Changing a minibinder against an LXG domain-containing protein

The target is an LXG domain-containing protein from Pediococcus argentinicus.

Target sequence: MRTNNIQKYANSITTVTDIVEKTGDQVDPFFQQLKEALKNNKVSELGTDKLSEIKDHFQIATDAYRKCEDIIQKAQAPVQLIGKHRQFQSAFKNYTSACQDMVDAVDPEKQTVNEQKFNQSEADQEQDMEKVTSALTRIMNMLL

Starting binder sequence: MSEEEELEEERRLLLRLARKLFREFKRRADESGGPGFFDRVREFFRVIAEAFNVVLRRLEERER

Every structure and every effect on binding described here is a computed prediction, not a measurement.

1. Is the Phe22His/Arg40Asn version a better binder than the parent, the best design so far, which here is the starting one? Result: No, it is predicted to be poorer, and is dropped. On the binder's first helix, Phe22 rests against target Glu130, whereas histidine lies against target Thr133 and Ser134. On the second helix, Arg40 forms a salt bridge with target Glu126, while the shorter, neutral asparagine finds no lasting partner. Losing that charge pair may be the cost, though the two changes cannot be separated.

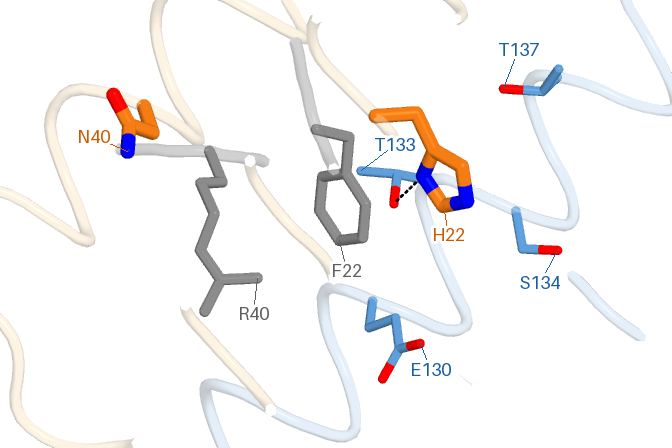
Phe22His/Arg40Asn near target Glu130, Thr133 and Ser134, with the old binder overlaid on the new pose, old side chains gray, new ones orange and target residues blue. Dashes in these pictures mark polar contacts in a single prediction; the text goes by what most predictions agree on, which may be fewer bonds.

2. Up, down or flat: how does Arg12Val/Lys26His/Ala49Asn affect binding? Result: Flat, by prediction, so the parent stays. Binder position 12 has no stable contact either way, while His26 gains one with target Glu130. Ala49 only grazes target Thr14 and Thr17, and asparagine hydrogen-bonds to both, reaching Thr14 through its backbone. New hydrogen bonds may bring little when they merely replace bonds to water.

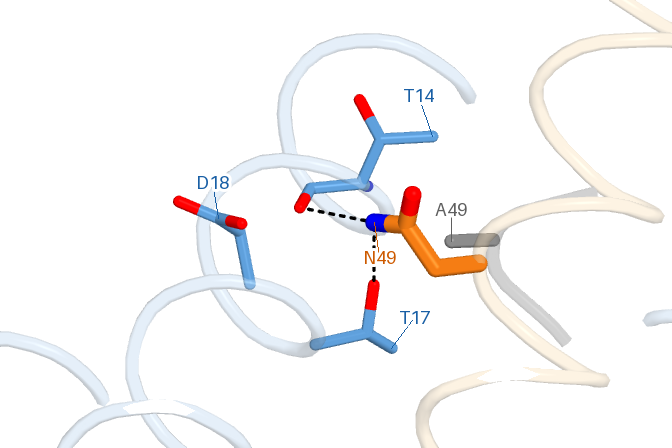
Ala49Asn beside target Thr14, Thr17 and Asp18.

3. Can Phe44Lys/Ile48Tyr out-bind the parent? Result: No, it is predicted to fall far short, and is discarded. In the parent's second helix, Phe44 sits against target Thr133 and Leu136, and Ile48 brushes target Thr17. The variant cannot be placed reliably on the target, so its contacts are unknown. Lysine would bring a charge to a largely nonpolar patch, and tyrosine may crowd it.

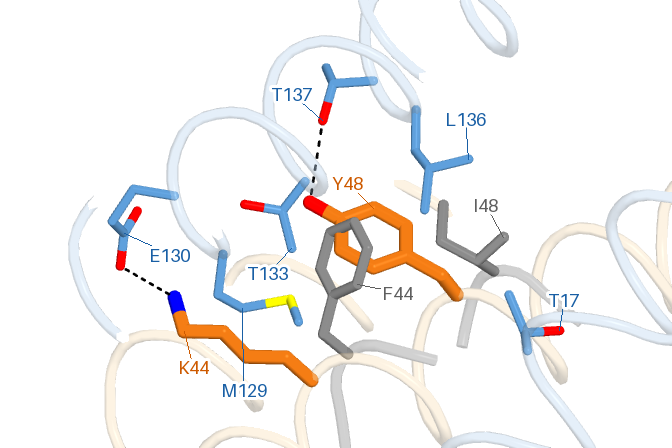
Ile48Tyr and Phe44Lys among target Thr17, Thr133 and Leu136.

4. Which binds more strongly, Arg19Glu/Phe52His/Glu63Arg or the parent? Result: The parent, by a wide predicted margin, and it stays. Binder Phe52 nestles among target Ala10, Ile13, Thr14, Met140 and Leu143, while Arg19 only skims target Thr137 and Glu63 meets target Thr3. No dependable binding arrangement emerges for the variant. Polar histidine in that greasy pocket is the likeliest culprit.

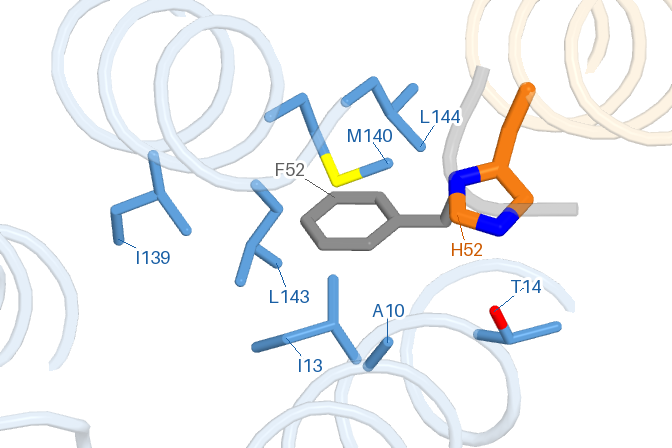
Phe52His among target Ala10, Ile13, Met140 and Leu143.

5. Is it true that Ala51Lys/Glu63Arg binds more poorly than the parent? Result: No, predicted binding is comparable, and the parent is kept. Lys51 touches target Met140 as alanine does, presumably through its hydrocarbon stem. Near the binder's end, position 63 trades contact with target Thr3 for a hydrogen bond to target Gln7. Glu63Arg appears tolerable here, which points to the other changes in step 4.

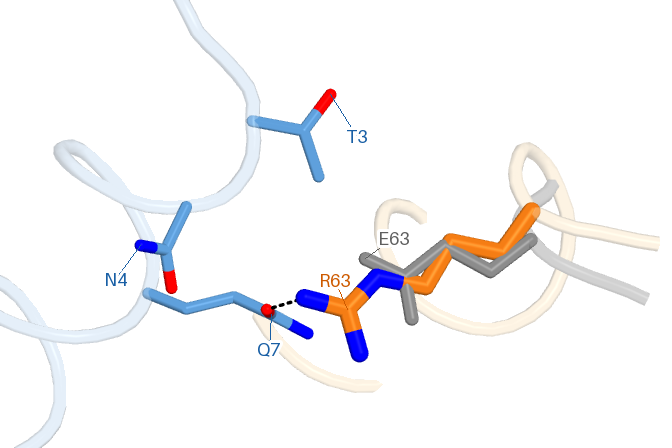
Glu63Arg near target Thr3, Asn4 and Gln7.

6. Is the Phe37Tyr/Phe45Lys version a better binder than the parent? Result: No, it is predicted to be much poorer, and is set aside. Binder Phe37 lies against target Tyr95, Gln125, Glu126 and Met129, and Phe45 covers target Thr17, Val20, Met129 and Leu136. The variant's position on the target is uncertain. Burying lysine's charge in place of Phe45 probably costs more than adding a hydroxyl to Phe37.

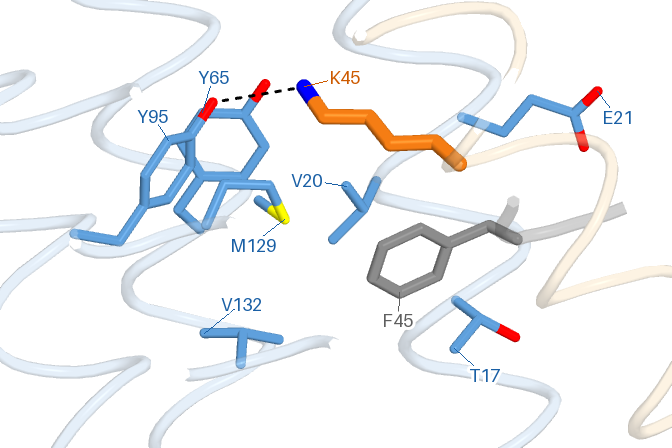
Phe45Lys near target Thr17, Val20 and Met129.

7. Does Phe52Trp/Val55Thr send binding up, down or leave it flat? Result: Down, in the prediction, so neither change is kept. Tryptophan keeps most of Phe52's partners, exchanging target Thr14 for Tyr9. Val55 presses on target Met140, but the more polar threonine hardly reaches it, and binder Ala51 loses that methionine too. The larger ring, the added hydroxyl or both may loosen the packing here.

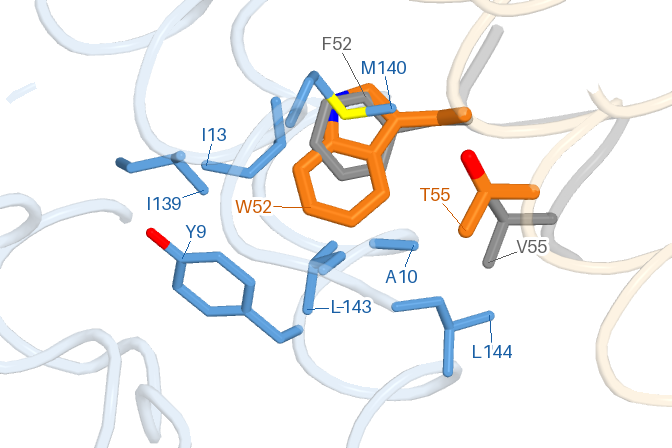
Phe52Trp and Val55Thr beside target Tyr9, Ile13, Met140 and Leu143.

8. Can Phe45Leu/Ala51Leu/Phe52Leu out-bind the parent? Result: No, its predicted binding falls short, and the parent stands. Leu45 keeps target Thr17 and Val20 but loses Met129 and Leu136, and Leu52 loses target Leu143. Leu51 adds target Leu144 to its contact with Met140. Leucine preserves the oily character of the two phenylalanines but seems too small to span their sites.

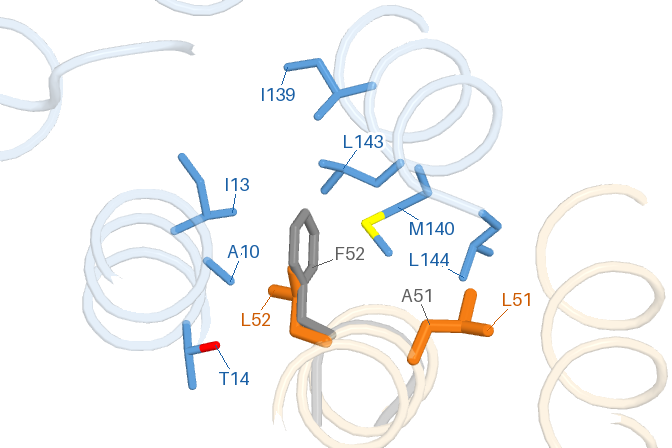
Phe52Leu and Ala51Leu near target Ile13, Met140, Leu143 and Leu144.

9. Rank Phe44Leu/Leu56Met against the parent: which binds more strongly? Result: The parent is predicted to be far stronger, and remains. Its Phe44 contacts target Thr133 and Leu136, and its Leu56 contacts target Gln7 and Ala10. Both replacements are hydrophobic, yet no trustworthy complex is found. Together with step 3, this suggests that position 44 needs its broad ring, though methionine may share the blame.

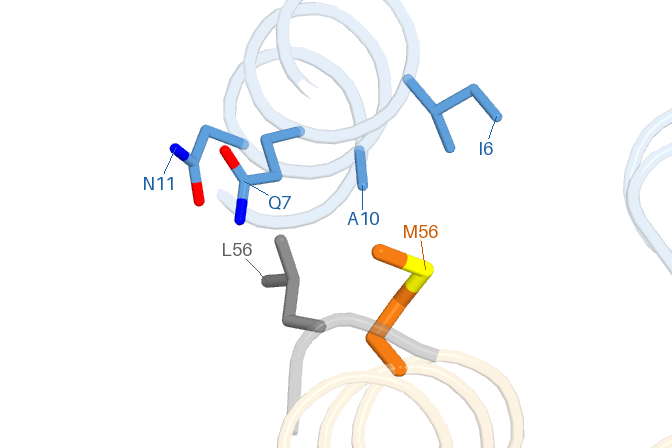
Leu56Met near target Ile6, Gln7 and Ala10, with the variant overlaid on the earlier design's pose.

10. Would a colleague be right to expect Phe37Val/Phe38Met/Glu60Ile to bind more poorly than the parent? Result: Yes, it is predicted to bind far more poorly, and is dropped. Binder Phe38 rests on target Gly24, Val27, Asp28 and Phe31, next to Phe37 at target Tyr95 and Met129. Glu60 only grazes target Gln7. The variant has no reliable placement, plausibly because removing two adjacent rings unseats this end of the second helix.

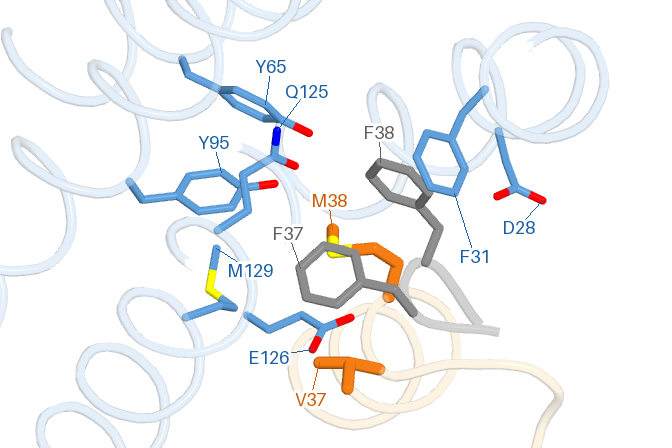
Phe38Met and Phe37Val among target Asp28, Phe31, Tyr95 and Met129.

11. Is the Phe22Ser/Asn53Arg/Arg62Lys version a better binder than the parent? Result: Yes, it is predicted to be better, and becomes the parent. Position 22 gives up target Glu130, and serine instead fits against target Thr133, hydrogen-bonding to it and to the backbone of Ser134. Arg53, like the asparagine, has only glancing contact, and position 62 has none that lasts. Elsewhere, binder Phe25, Arg46 and Ile48 gain target Thr133, Glu21 and Met140, respectively. Those gains also appear in step 8, so the small serine's hydrogen bonds are the more persuasive explanation, although it is not tested alone.

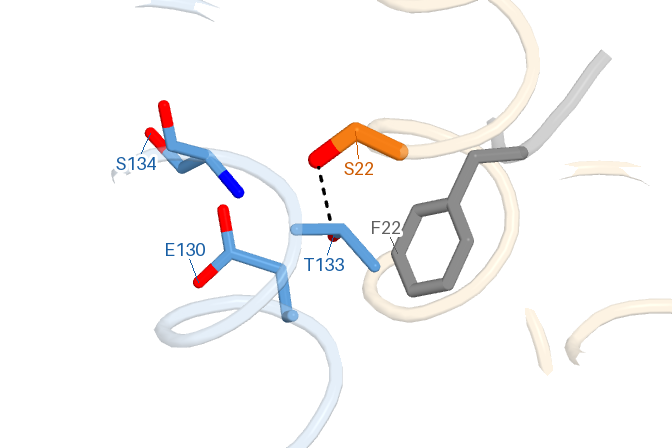
Phe22Ser beside target Glu130, Thr133 and Ser134, with the old binder overlaid on the new pose.

12. Up, down or flat: what does Arg19Met/Phe37Glu/Ala49Met do to binding? Result: Sharply down, as modelled, so the parent stays. Binder Arg19 and Ala49 make only faint contacts, whereas Phe37 has four partners. How the variant would sit is unresolved, but glutamate would remove the ring from target Tyr95 and Met129 and bring a negative charge near target Glu126, both probably unfavorable.

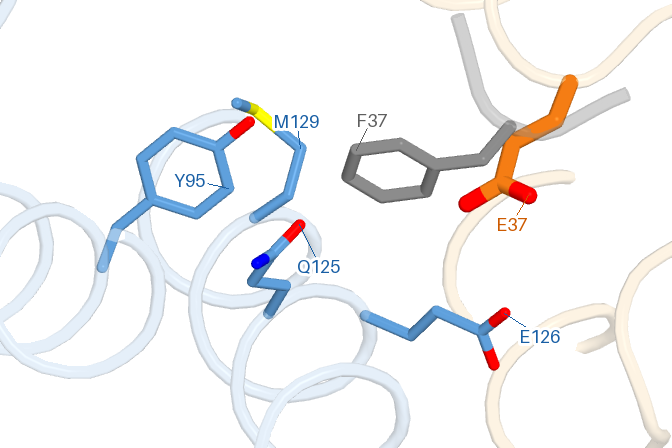
Phe37Glu near target Tyr95, Gln125, Glu126 and Met129.

13. Can Phe38Asn/Val41Phe/Phe52Trp out-bind the parent? Result: No, it is expected to fall far short, and is discarded. No credible arrangement is found for it. Asparagine would strip the binder's nonpolar cover from target Val27 and Phe31, while phenylalanine may be too bulky where Val41 meets target Met129. Trp52 still fits its pocket in step 7, so it probably does not explain the whole loss.

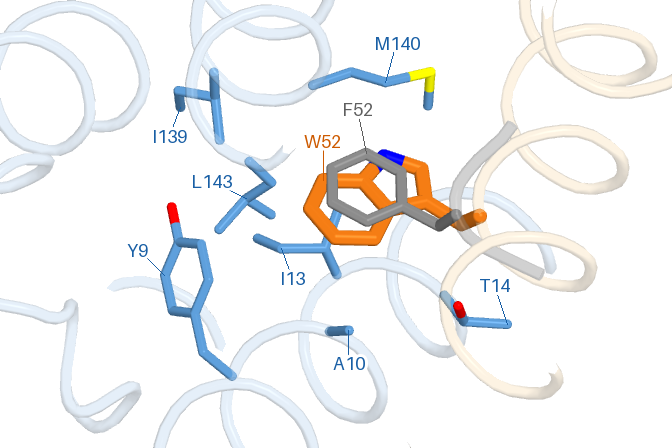
Phe52Trp among target Tyr9, Ile13, Ile139, Met140 and Leu143.

14. Which binds more strongly, Phe38Trp/Phe44Lys/Arg46Lys or the parent? Result: The parent keeps its place, with much stronger predicted binding. The variant's contacts cannot be read with confidence. Lysine could in principle preserve binder Arg46's salt bridge with target Glu21, and tryptophan may crowd Phe38's site at target Val27 and Phe31. Phe44Lys, shared with step 3, again trades a ring for a charge beside target Leu136 and is the leading suspect.

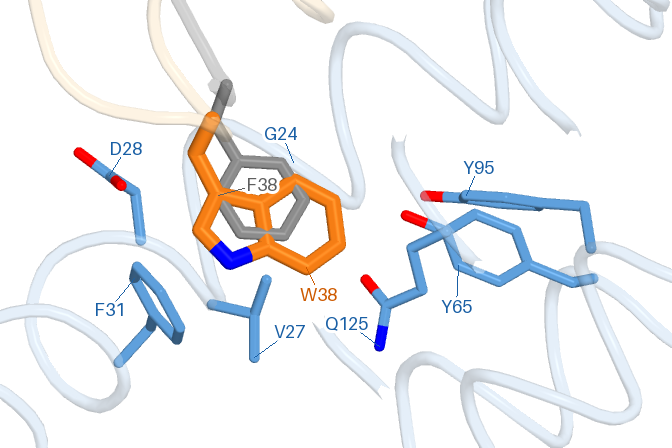
Phe38Trp near target Gly24, Val27, Asp28 and Phe31.

15. Is it true that Ala18Asn/Val41Leu binds more poorly than the parent? Result: Yes, predicted binding is weaker, and both changes are dropped. Binder Ala18 just skims target Thr137, whereas asparagine hydrogen-bonds to it and touches target Met140. Leu41 adds target Val20 to valine's contact with Met129. However, binder Ser22 loses its hold on target Thr133 and Ser134, suggesting that the extra bulk nudges the first helix out of place.

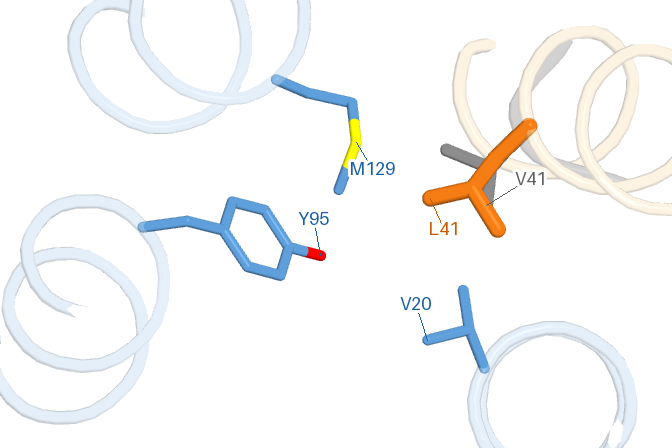
Val41Leu beside target Val20, Tyr95 and Met129.

16. Is the Ala51Leu/Arg58Glu version a better binder than the parent? Result: Yes, it is predicted to be better, and becomes the parent. Leu51 offers target Met140 more nonpolar surface than alanine does. Glu58 settles against target Leu144, which arginine only brushes. Binder Phe52 gains target Tyr9, Leu59 gains Leu144, and Leu56 exchanges Ala10 for Ile6. Snugger packing may explain the gain, but neither change can claim it alone. Ala51Leu also appears in step 8, where the two phenylalanine replacements may mask any benefit.

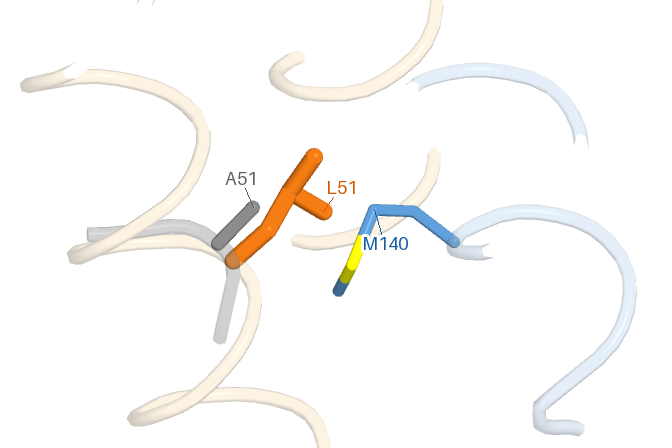
Ala51Leu beside target Met140.

17. Does Ser22Ala/Lys26Thr/Leu56Ile move binding up, down or leave it flat? Result: Down, by prediction, so the parent is retained. Ala22 still touches target Thr133 but loses both of serine's hydrogen bonds. Thr26 keeps target Glu130, and Ile56 keeps target Ile6 and Gln7. Binder Arg40 also loses its salt bridge to target Glu126. The missing polar contacts are a plausible cause, echoing steps 1 and 15.

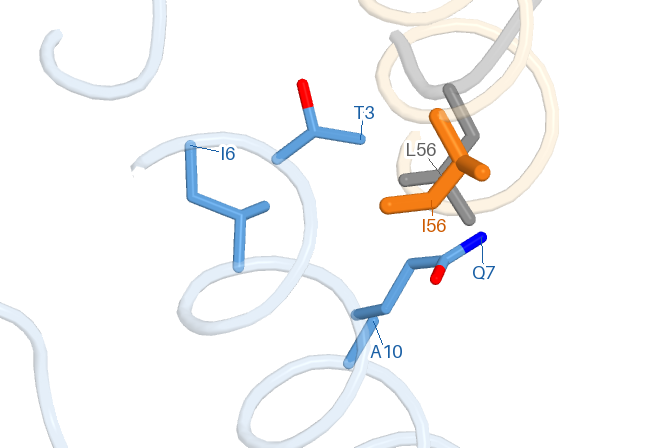
Leu56Ile near target Thr3, Ile6, Gln7 and Ala10.

The best design overall comes from step 16 and carries Phe22Ser/Ala51Leu/Asn53Arg/Arg58Glu/Arg62Lys. It is predicted to bind far better than the starting design, with a confidently modelled interface.

Final binder sequence: MSEEEELEEERRLLLRLARKLSREFKRRADESGGPGFFDRVREFFRVIAELFRVVLRELEEKER

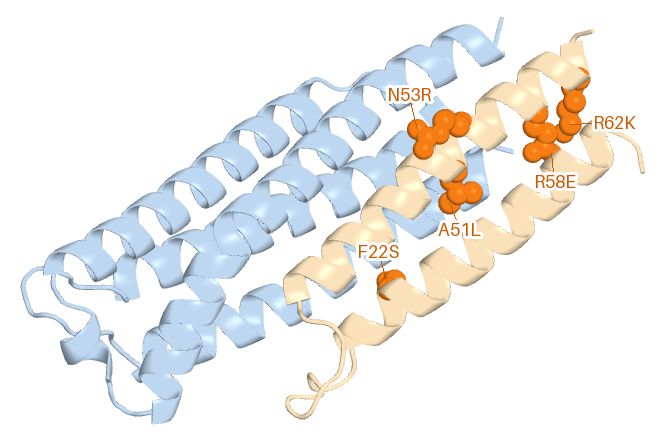
The final complex, with the target pale blue, the binder pale orange and side chains that differ from the start as orange spheres.

For this target, the predictions favor a second binder helix bearing phenylalanines at 37, 38, 44, 45 and 52. These cover a largely nonpolar surface running from target Phe31 and Tyr95, past Met129 and Leu136, to Met140 and Leu143. Every variant replacing one is predicted to bind more weakly, though always with other changes alongside. Around these rings, the favored binder has a compact valine at 41 and aliphatic side chains at 48, 51, 55, 56 and 59, with Glu58 against target Leu144.

Among polar contacts, the predictions favor a small hydrogen-bonding serine at binder position 22, facing target Thr133 and Ser134, and keeping Arg40 paired with target Glu126. Binder Arg42 and Arg46 likewise complement target Asp25 and Glu21. They argue against putting charged or polar groups in the phenylalanine sites, shrinking or enlarging those rings, and adding contacts at the expense of those made by Ser22.